An arginine flanked by two glycines marks this site, amid strands and loops rich in positive charge. The target is a predicted nucleic-acid-binding protein implicated in transcription termination, from the Terrabacteria group, and the sequence may be just one domain of it.

Target: MKQTKPHLRTCLGCGLETEKRELVRIVRDPDGHVSVDPSGKRSGRGAYVCPKEACFESAIRKSRLGHALRAAVKEEDIERLRIEFEQVAGSDARFGSER

The starting design is a 94-residue minibinder: QNEAEENEEFLLELLRQAGLEGMREEAEEAQESPALMAAFFRELERRIRRKSRSVGVAVRIGEDGDLVLTVRRGGVEYEFDMDDLADIFDRLAQ

Here is the predicted structure of the unmutated complex.
Amino acid sequence: MKQTKPHLRTCLGCGLETEKRELVRIVRDPDGHVSVDPSGKRSGRGAYVCPKEACFESAIRKSRLGHALRAAVKEEDIERLRIEFEQVAGSDARFGSER
Amino acid sequence: QNEAEENEEFLLELLRQAGLEGMREEAEEAQESPALMAAFFRELERRIRRKSRSVGVAVRIGEDGDLVLTVRRGGVEYEFDMDDLADIFDRLAQ
């Protein structure tokens, strides 16, 4: 019997392994801009974080996000990313949270 | 708890044994545009198929339009997207 292994990703914040649709993708595009990618389709280097503020903050605090994206994340971008992350984590139907 | 790491280790070891570490630059460039990504997936598929007769390999387009490399061995099928492949080639370089 054939079995397809699930496509798992690891959260940068807490290390949870789960399907990538359960995580928020953060992307650095070819021009160097970092953004939250709700669709998962933007070109560039991606990293994944649970849809929880604690995981986002942990990924920022330990410089894990910059390492995963192969570029430092500028301080001026962190607050924008936090706002984008909270919007996606709070409003995206994929995550099952009420609003 | 470490299934994602085990899946990546499978492909990482396959690529190392096939001598495909040299495609890291192509993996990085593949992230720049859909056309480069498509070319990278097809060339990677071709080289794996030529260098490793023990696995089945294919490139598919998923429901969302994302390219996926599938690799099959021993009744198990693994799937890798571009984010997976980029990470794997980085690990090969280390």
């Amino acid at each position: 019997m054939k079995q397809t292994k699930p496509h798992l990703r690891t959260c940068l914040g807490c290390g949870l392994e789960t399907e990538k649709r359960e995580l928020v993708r953060i992307v650095r595009d070819p021009d160097g801009h970092v953004s939250v990618d709700p669709s998962g389709k933007r070109s560039g280097r991606g990293a994944y974080v649970c849809p929880k503020e604690a995981c986002f903050e942990s990924a920022i605090r330990k410089s894990r996000l910059g390492h995963a994206l192969r570029a430092a994340v500028k301080e001026e971008d962190i607050e924008r990313l936090r706002i984008e992350f909270e919007q996606v984590a709070g409003s995206d139907a994929r995550f099952g949270s009420e609003r | 708890q470490n299934e994602a790491e085990e899946n990546e280790e499978f492909l990482l070891e396959l690529l190392r044994q096939a001598g495909l570490e040299g495609m890291r630059e192509e993996a990085e460039e593949a992230q720049e545009s859909p056309a480069l990504m498509a070319a990278f997936f097809r060339e990677l598929e071709r080289r794996i198929r030529r260098k490793s007769r023990s696995v089945g390999v294919a490139v598919r387009i998923g429901e969302d339009g994302d390219l996926v490399l599938t690799v099959r061995r021993g009744g198990v099928e693994y799937e890798f997207d571009m984010d997976d492949l980029a990470d794997i080639f980085d690990r090969l370089a280390q």

All structures and binding outcomes here are computational estimates, with no measurement behind them. Each step makes replacements in the binder and is compared with the current lead, initially the starting design.

## Step 1

In the binder's first helix, E3 rests against target L8 and makes a backbone hydrogen bond to target E17, which E5 only grazes. What does E3I+E5H do?

The pair is predicted to be neutral and is not kept. I3 preserves both contacts, while H5 finds no steady partner. A bond made through the backbone probably depends little on the side chain.

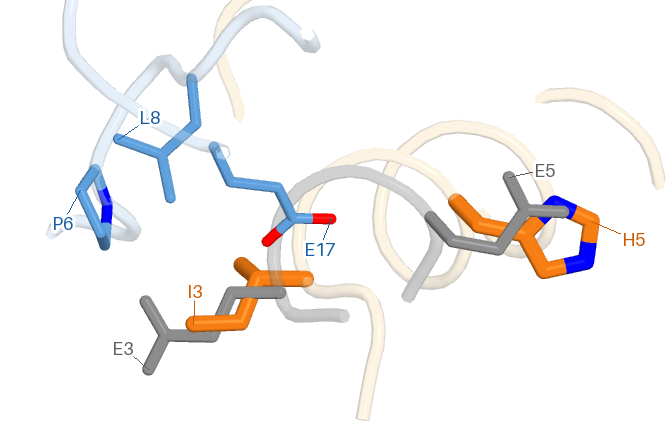
E3I+E5H near target P6, L8 and E17, with old side chains gray, new ones orange and target residues blue. In every panel, a dashed line is a polar contact in that particular model; a bond that most other predictions lack is treated as absent in the text.

## Step 2

Loop residue D64 has a backbone hydrogen bond to target K41. How does D64Y compare?

It scores level with the current lead, which stays. Y64 keeps that bond and leans on target R21, but binder D66 loses its salt bridge to K41. Gain and loss may cancel.

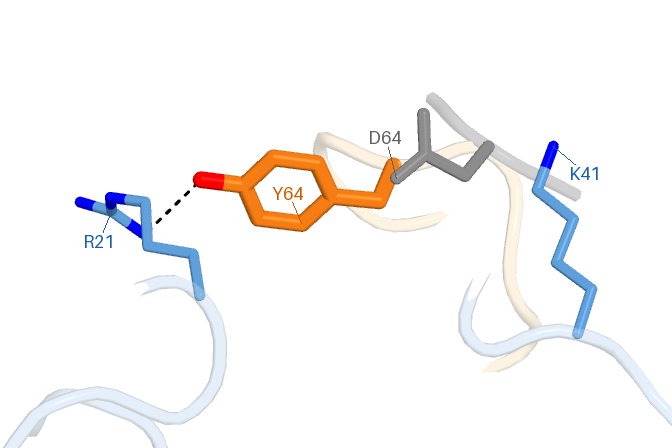
D64Y with target R21 and K41.

## Step 3

N2, at the binder's tip, brushes target E17. Q31, in helix 2, lies against target G44 and bonds to it backbone to backbone. What comes of N2R+Q31E?

No change in binding is expected, and neither is retained. R2 remains peripheral. E31 holds G44 and adds packing and a salt bridge with target R45, while binder E28 loses its own bridge there. One acid seems simply to substitute for another.

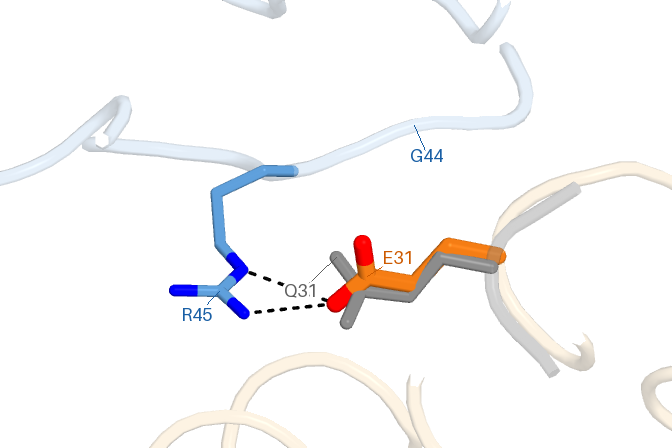
Q31E with target G44 and R45.

## Step 4

E32 in helix 2 sits against target P30, and E79 in strand 3 skims target T4 and H7. Does E32L+E79D help or hurt?

It is expected to hurt and is dropped. L32 still meets P30 and D79 packs against H7, but binder D84 loses its hydrogen bond to H7 and binder V76 leaves target K5. The shorter acid may unsettle this region, though either replacement could be responsible.

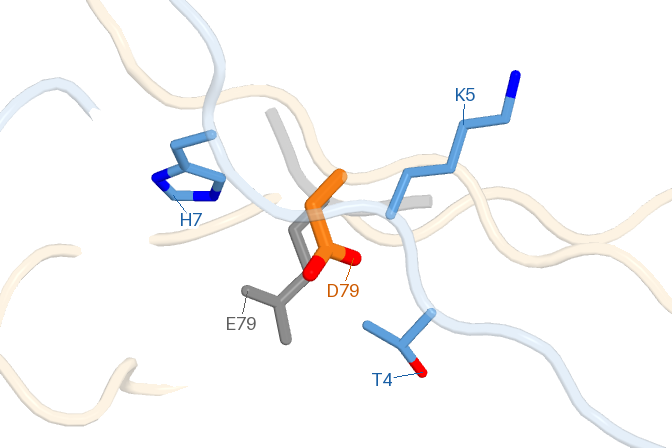
E79D with target T4, K5 and H7.

## Step 5

R72 in strand 2 lies near the like-charged target K2, while D87 in helix 4 bridges target R9 and R45. Where does R72F+D87E land?

It scores about the same, so the current lead stands. F72 packs against K2, and E87 exchanges its two arginines for target R70. Relief of repulsion may offset the net loss of a bridge.

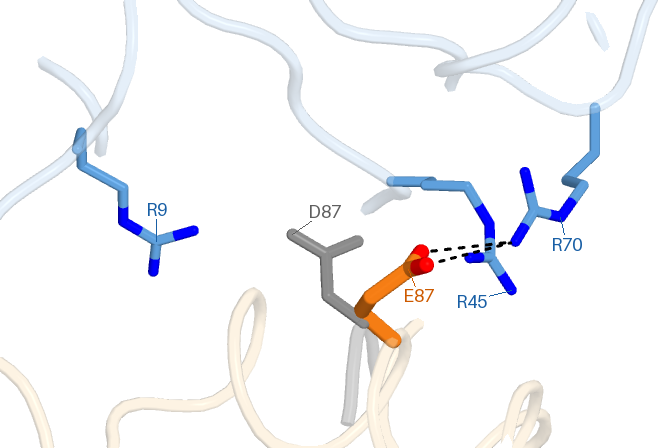
D87E with target R9, R45 and R70.

## Step 6

E28 in helix 2 forms a salt bridge with target R45. What follows when E28K reverses its charge?

The reversal is predicted to be neutral and is not adopted. K28 has no lasting target contact. The bridge appears dispensable, perhaps because binder D87 and D90 also pair with R45.

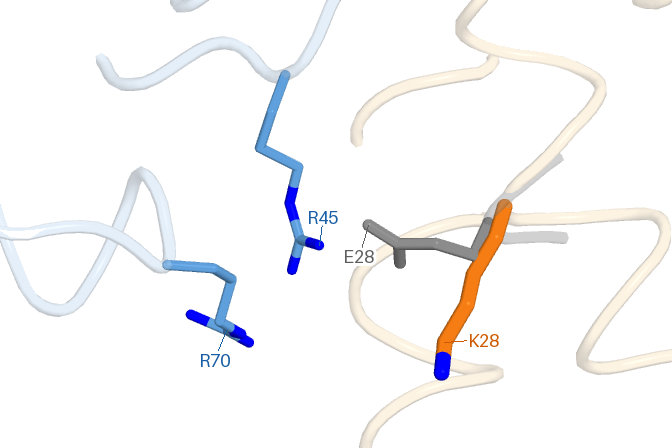
E28K with target R45 and R70.

## Step 7

D90 in helix 4 pairs with both target R45 and R70. How does D90F fare?

It is computed to be unfavorable and is discarded. F90 lies against R70 but can form neither salt bridge. Binder E28 also loses R45, and binder A4 loses its backbone bond to target E17, which now has the like-charged binder E3 nearby. Aromatic packing seems a poor substitute for an acid between two arginines.

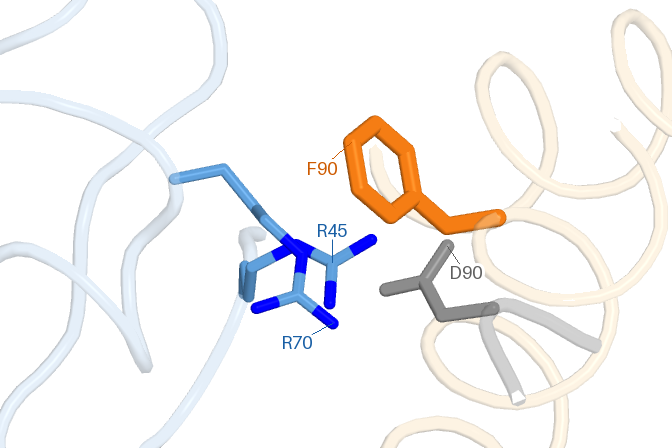
D90F with target R45 and R70.

## Step 8

P34 in helix 3 has only a glancing contact with target S43, and D90 bridges target R45 and R70. What is the effect of P34A+D90S?

The variant scores far below the current lead and is set aside. It cannot be placed reliably on the target, so its contacts are unknown. Losing the acid is a plausible cause, given step 7, but removing the proline may contribute.

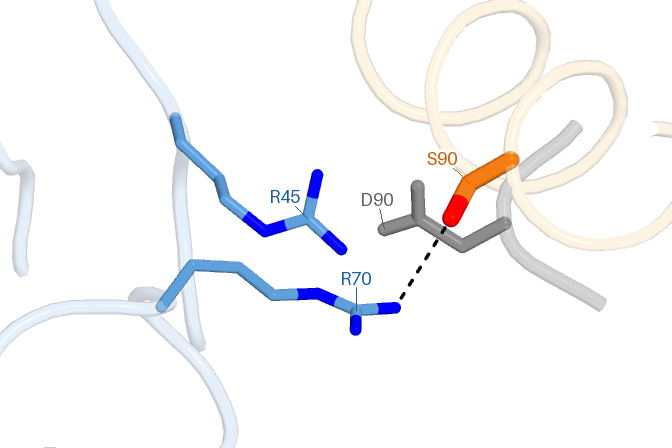
D90S with target R45 and R70.

## Step 9

D64 reaches target K41 through a backbone hydrogen bond. What happens with the longer acid of D64E?

Predicted binding is essentially unchanged, and D64 stays. E64 forms a salt bridge with target R21 in place of the K41 bond, and binder D66 also loses K41. As in step 2, contacts seem to be traded without profit.

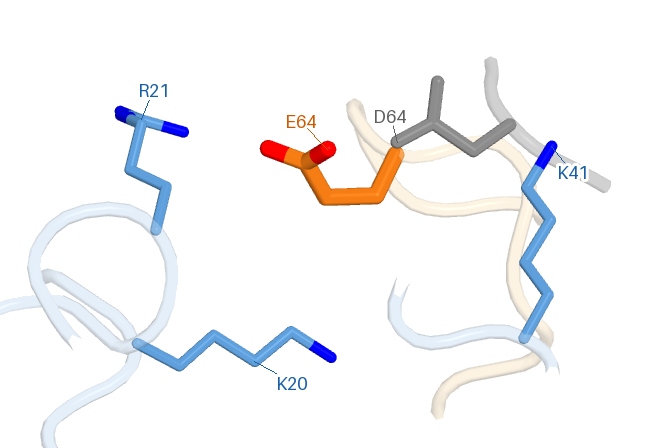
D64E with target K20, R21 and K41.

## Step 10

E77 in strand 3 pairs its backbone with target Q3 and K5, and packs and hydrogen-bonds with target T4. D83 in helix 4 bridges target R25 and hydrogen-bonds to target Y48 and the G46 backbone. How does E77R+D83Y score?

It is far inferior by the score and is rejected. No trustworthy binding arrangement emerges. Tyrosine probably cannot reproduce the compact polar network of D83, and arginine brings positive charge to a lysine-rich segment. Their shares of the damage cannot be separated.

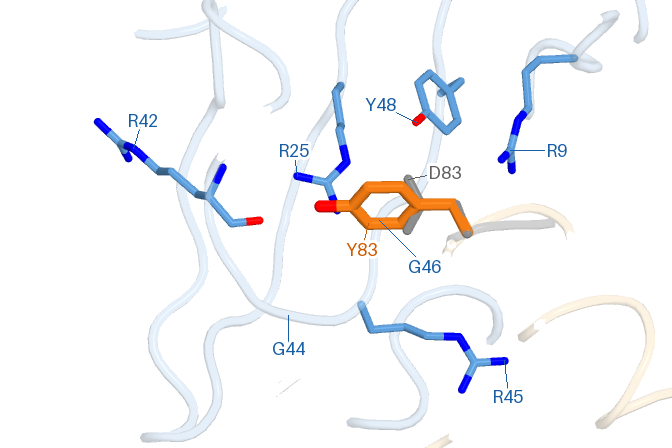
D83Y, with the variant laid onto the earlier design's pose, near target R9, R25, R42, G44, R45, G46 and Y48.

## Step 11

A4 in helix 1 touches target L8 and E17, with a backbone bond to the latter. V76 in strand 3 rests on target K5. What does A4V+V76E bring?

The pair is computed to be favorable and becomes the current lead. V4 packs against target R9 as well as L8 and E17, while E76 has no stable partner. Fuller packing by valine is a likely reason, although the added acid could also suit this positive target.

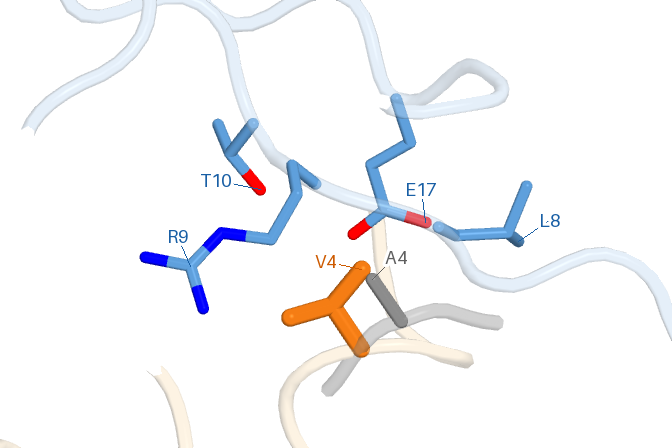
A4V with target L8, R9, T10 and E17.

## Step 12

E79 in strand 3 makes only faint contact with target T4 and H7. How does E79L compare?

It scores above the current lead and is carried forward. L79 packs against target K5 and H7. This lone replacement suggests that a nonpolar side chain fits the lysine's hydrocarbon stem and the histidine ring better than an acid does, consistent with step 4.

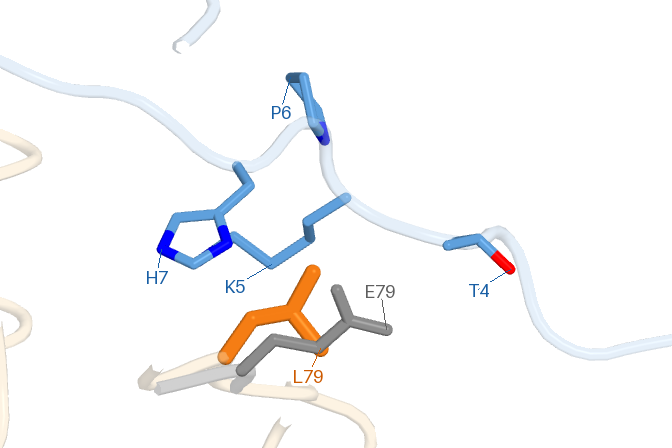
E79L with target T4, K5, P6 and H7.

## Step 13

In the current lead, R72 in strand 2 just reaches target K2, and Y78 in strand 3 just reaches target K5. What results from R72V+Y78R?

This is predicted to be beneficial, and both are kept. V72 still only grazes K2, while R78 packs against K5 despite their like charges. Binder N7 gains a hydrogen bond to K5, binder G75 bonds to the target Q3 backbone, and binder R60 comes near K2, another like-charge pairing. The target's N-terminal segment may be better seated, but neither replacement can be credited alone.

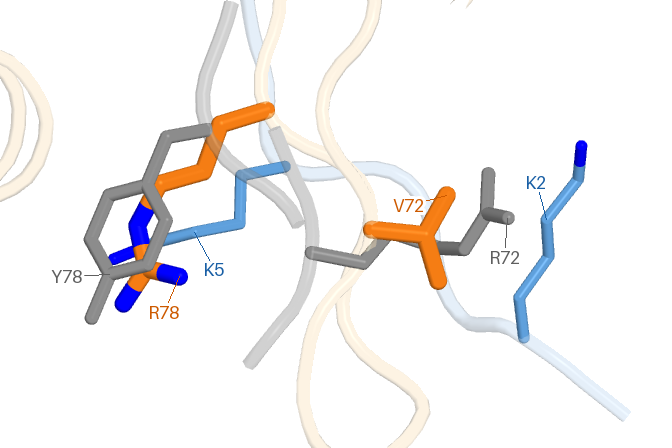
Y78R and R72V with target K2 and K5.

## Step 14

E76 in strand 3 brushes target Q3 and K5, and A86 in helix 4 packs against target R45. What does shortening both with E76D+A86G do?

The result is inferior by the score and is not kept. D76 has no steady contact and G86 scarcely reaches R45. Binder N7 loses its bond to K5, E28 its bridge to R45, and Q31 its packing on target G44. Glycine may loosen the helix and remove support for R45, though D76 could share the blame.

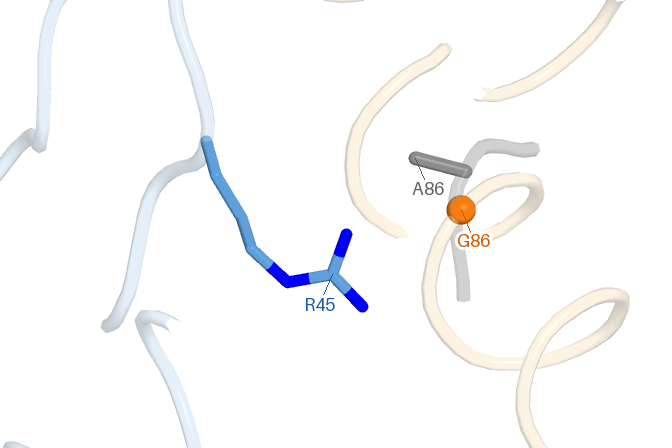
A86G with target R45.

## Step 15

Loop residue G75 bonds backbone to backbone with target Q3, and R78 lies along target K5. Is G75D+R78G a gain or a loss?

It is predicted to be deleterious, so the current lead remains. Neither new residue keeps hold of the target. Binder N7 loses K5, and binder E77 loses its packing and salt bridge with target K2. The turn may need glycine's flexibility, while glycine within the strand may weaken it.

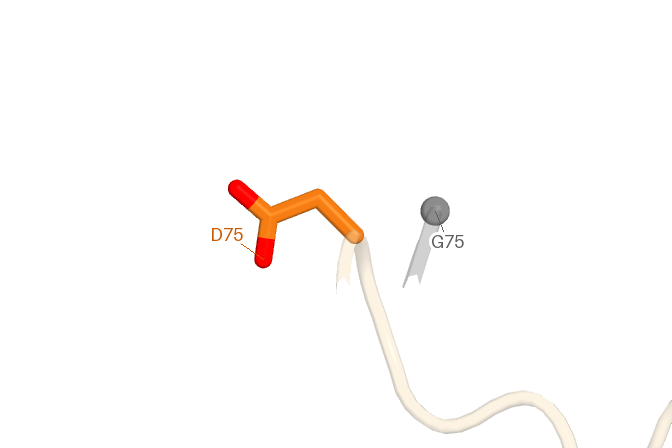
G75D, with the old binder laid onto the new pose and no target residue close enough to be drawn.

## Step 16

E76 lightly touches target Q3 and K5, while D90 bridges target R45 and R70. How does E76F+D90N turn out?

It is expected to hurt greatly and is abandoned. F76 only skims K5, and the uncharged N90 hardly touches either arginine. Binder N7, G75 and E77 also lose contacts with the target's N-terminal segment. Asparagine is close to aspartate in shape, so lost charge is a likely cause, though F76 may add to it.

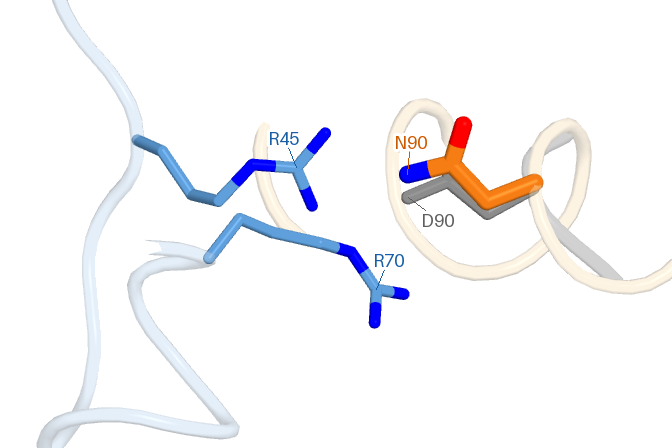
D90N with target R45 and R70.

## Step 17

N2 makes a marginal contact with target E17, and G62 in strand 1 has no regular partner. What comes of N2S+G62D?

The variant is superior by the score and becomes the current lead. S2 hydrogen-bonds to E17, and D62 forms a salt bridge with target K20 as binder D64 gives up one with the same lysine. Either new pairing, or both, could account for the gain.

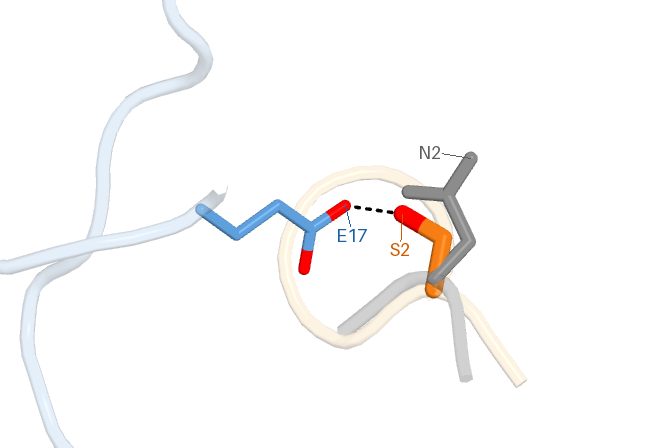
N2S with target E17.

## Step 18

E3 makes a backbone hydrogen bond to target E17, and A86 now only lightly touches target R45. What is the effect of E3P+A86F?

It scores below the current lead and is dropped. P3, lacking an amide hydrogen, loses the bond and only grazes target L8 and E17. F86 packs against R45, but binder Q31 shifts from target G44 to P30, binder E32 loses P30, and binder R24 nears the like-charged R45. The bulky ring may displace helix 2.

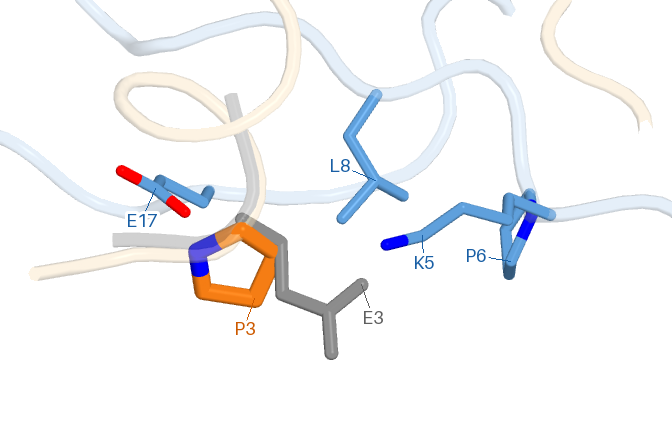
E3P with target K5, P6, L8 and E17.

## Step 19

E3 has its backbone bond to target E17, while loop residue G74 has no steady target contact. How does E3P+G74N compare?

It is predicted to be neutral and is not adopted. P3 again only brushes target L8 and E17, and N74 finds no partner. Proline thus seems tolerated, which points to A86F as the likelier culprit in step 18.

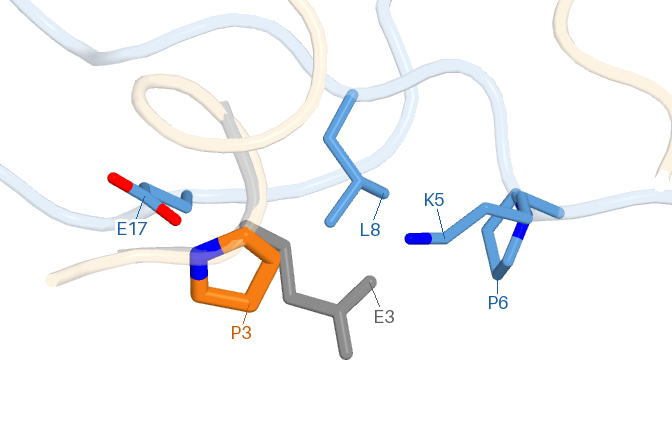
E3P with target K5, P6, L8 and E17.

## The resulting design

The best design overall is the one from step 17, carrying N2S+A4V+G62D+R72V+V76E+Y78R+E79L. It scores far above the starting design, and its interface is predicted with confidence.

Final sequence: QSEVEENEEFLLELLRQAGLEGMREEAEEAQESPALMAAFFRELERRIRRKSRSVGVAVRIDEDGDLVLTVVRGGEERLFDMDDLADIFDRLAQ

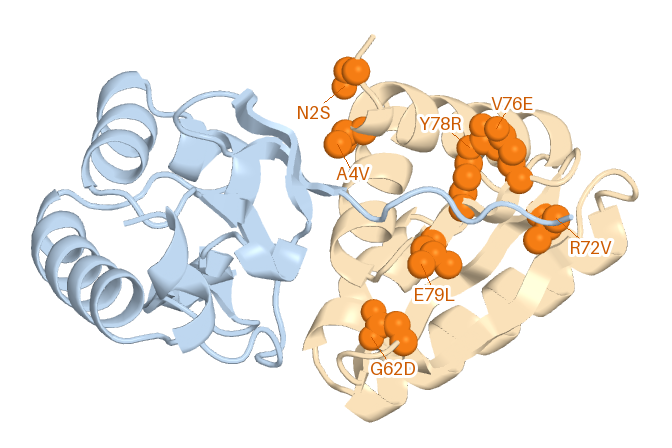
The whole final complex, with the target pale blue, the binder pale orange and side chains that differ from the start as orange spheres.

## What this target wants

The predictions favor acids along binder helix 4, facing the target's arginines. D83 meets R25, G46 and Y48, D84 meets H7 and R9, D87 meets R9 and R45, and D90 meets R45 and R70. The evidence is strongest for D90, since every variant lacking it scores lower, including a lone replacement. Alanine looks suitable at binder position 86, where glycine and phenylalanine each appear in an inferior pair.

Along the target's N-terminal segment, the predictions favor backbone pairing through binder G75 and E77, with nonpolar packing from L79, the one gain traced to a single replacement. V72 and R78 are favored together. Elsewhere, the favored designs use a small nonpolar side chain at binder position 4 against target L8, R9 and E17, a serine at position 2 for E17, and an acid at position 62 for K20, each introduced as part of a pair.

Binder positions 3, 28 and 64 appear tolerant, and merely exchanging one salt bridge for another brings no predicted gain. The predictions argue against removing the charge at position 90 and, less certainly because the replacements came in pairs, against bulk at 83 or 86, positive charge at 77, giving up the glycine at 75, and introducing glycine at 78 or 86.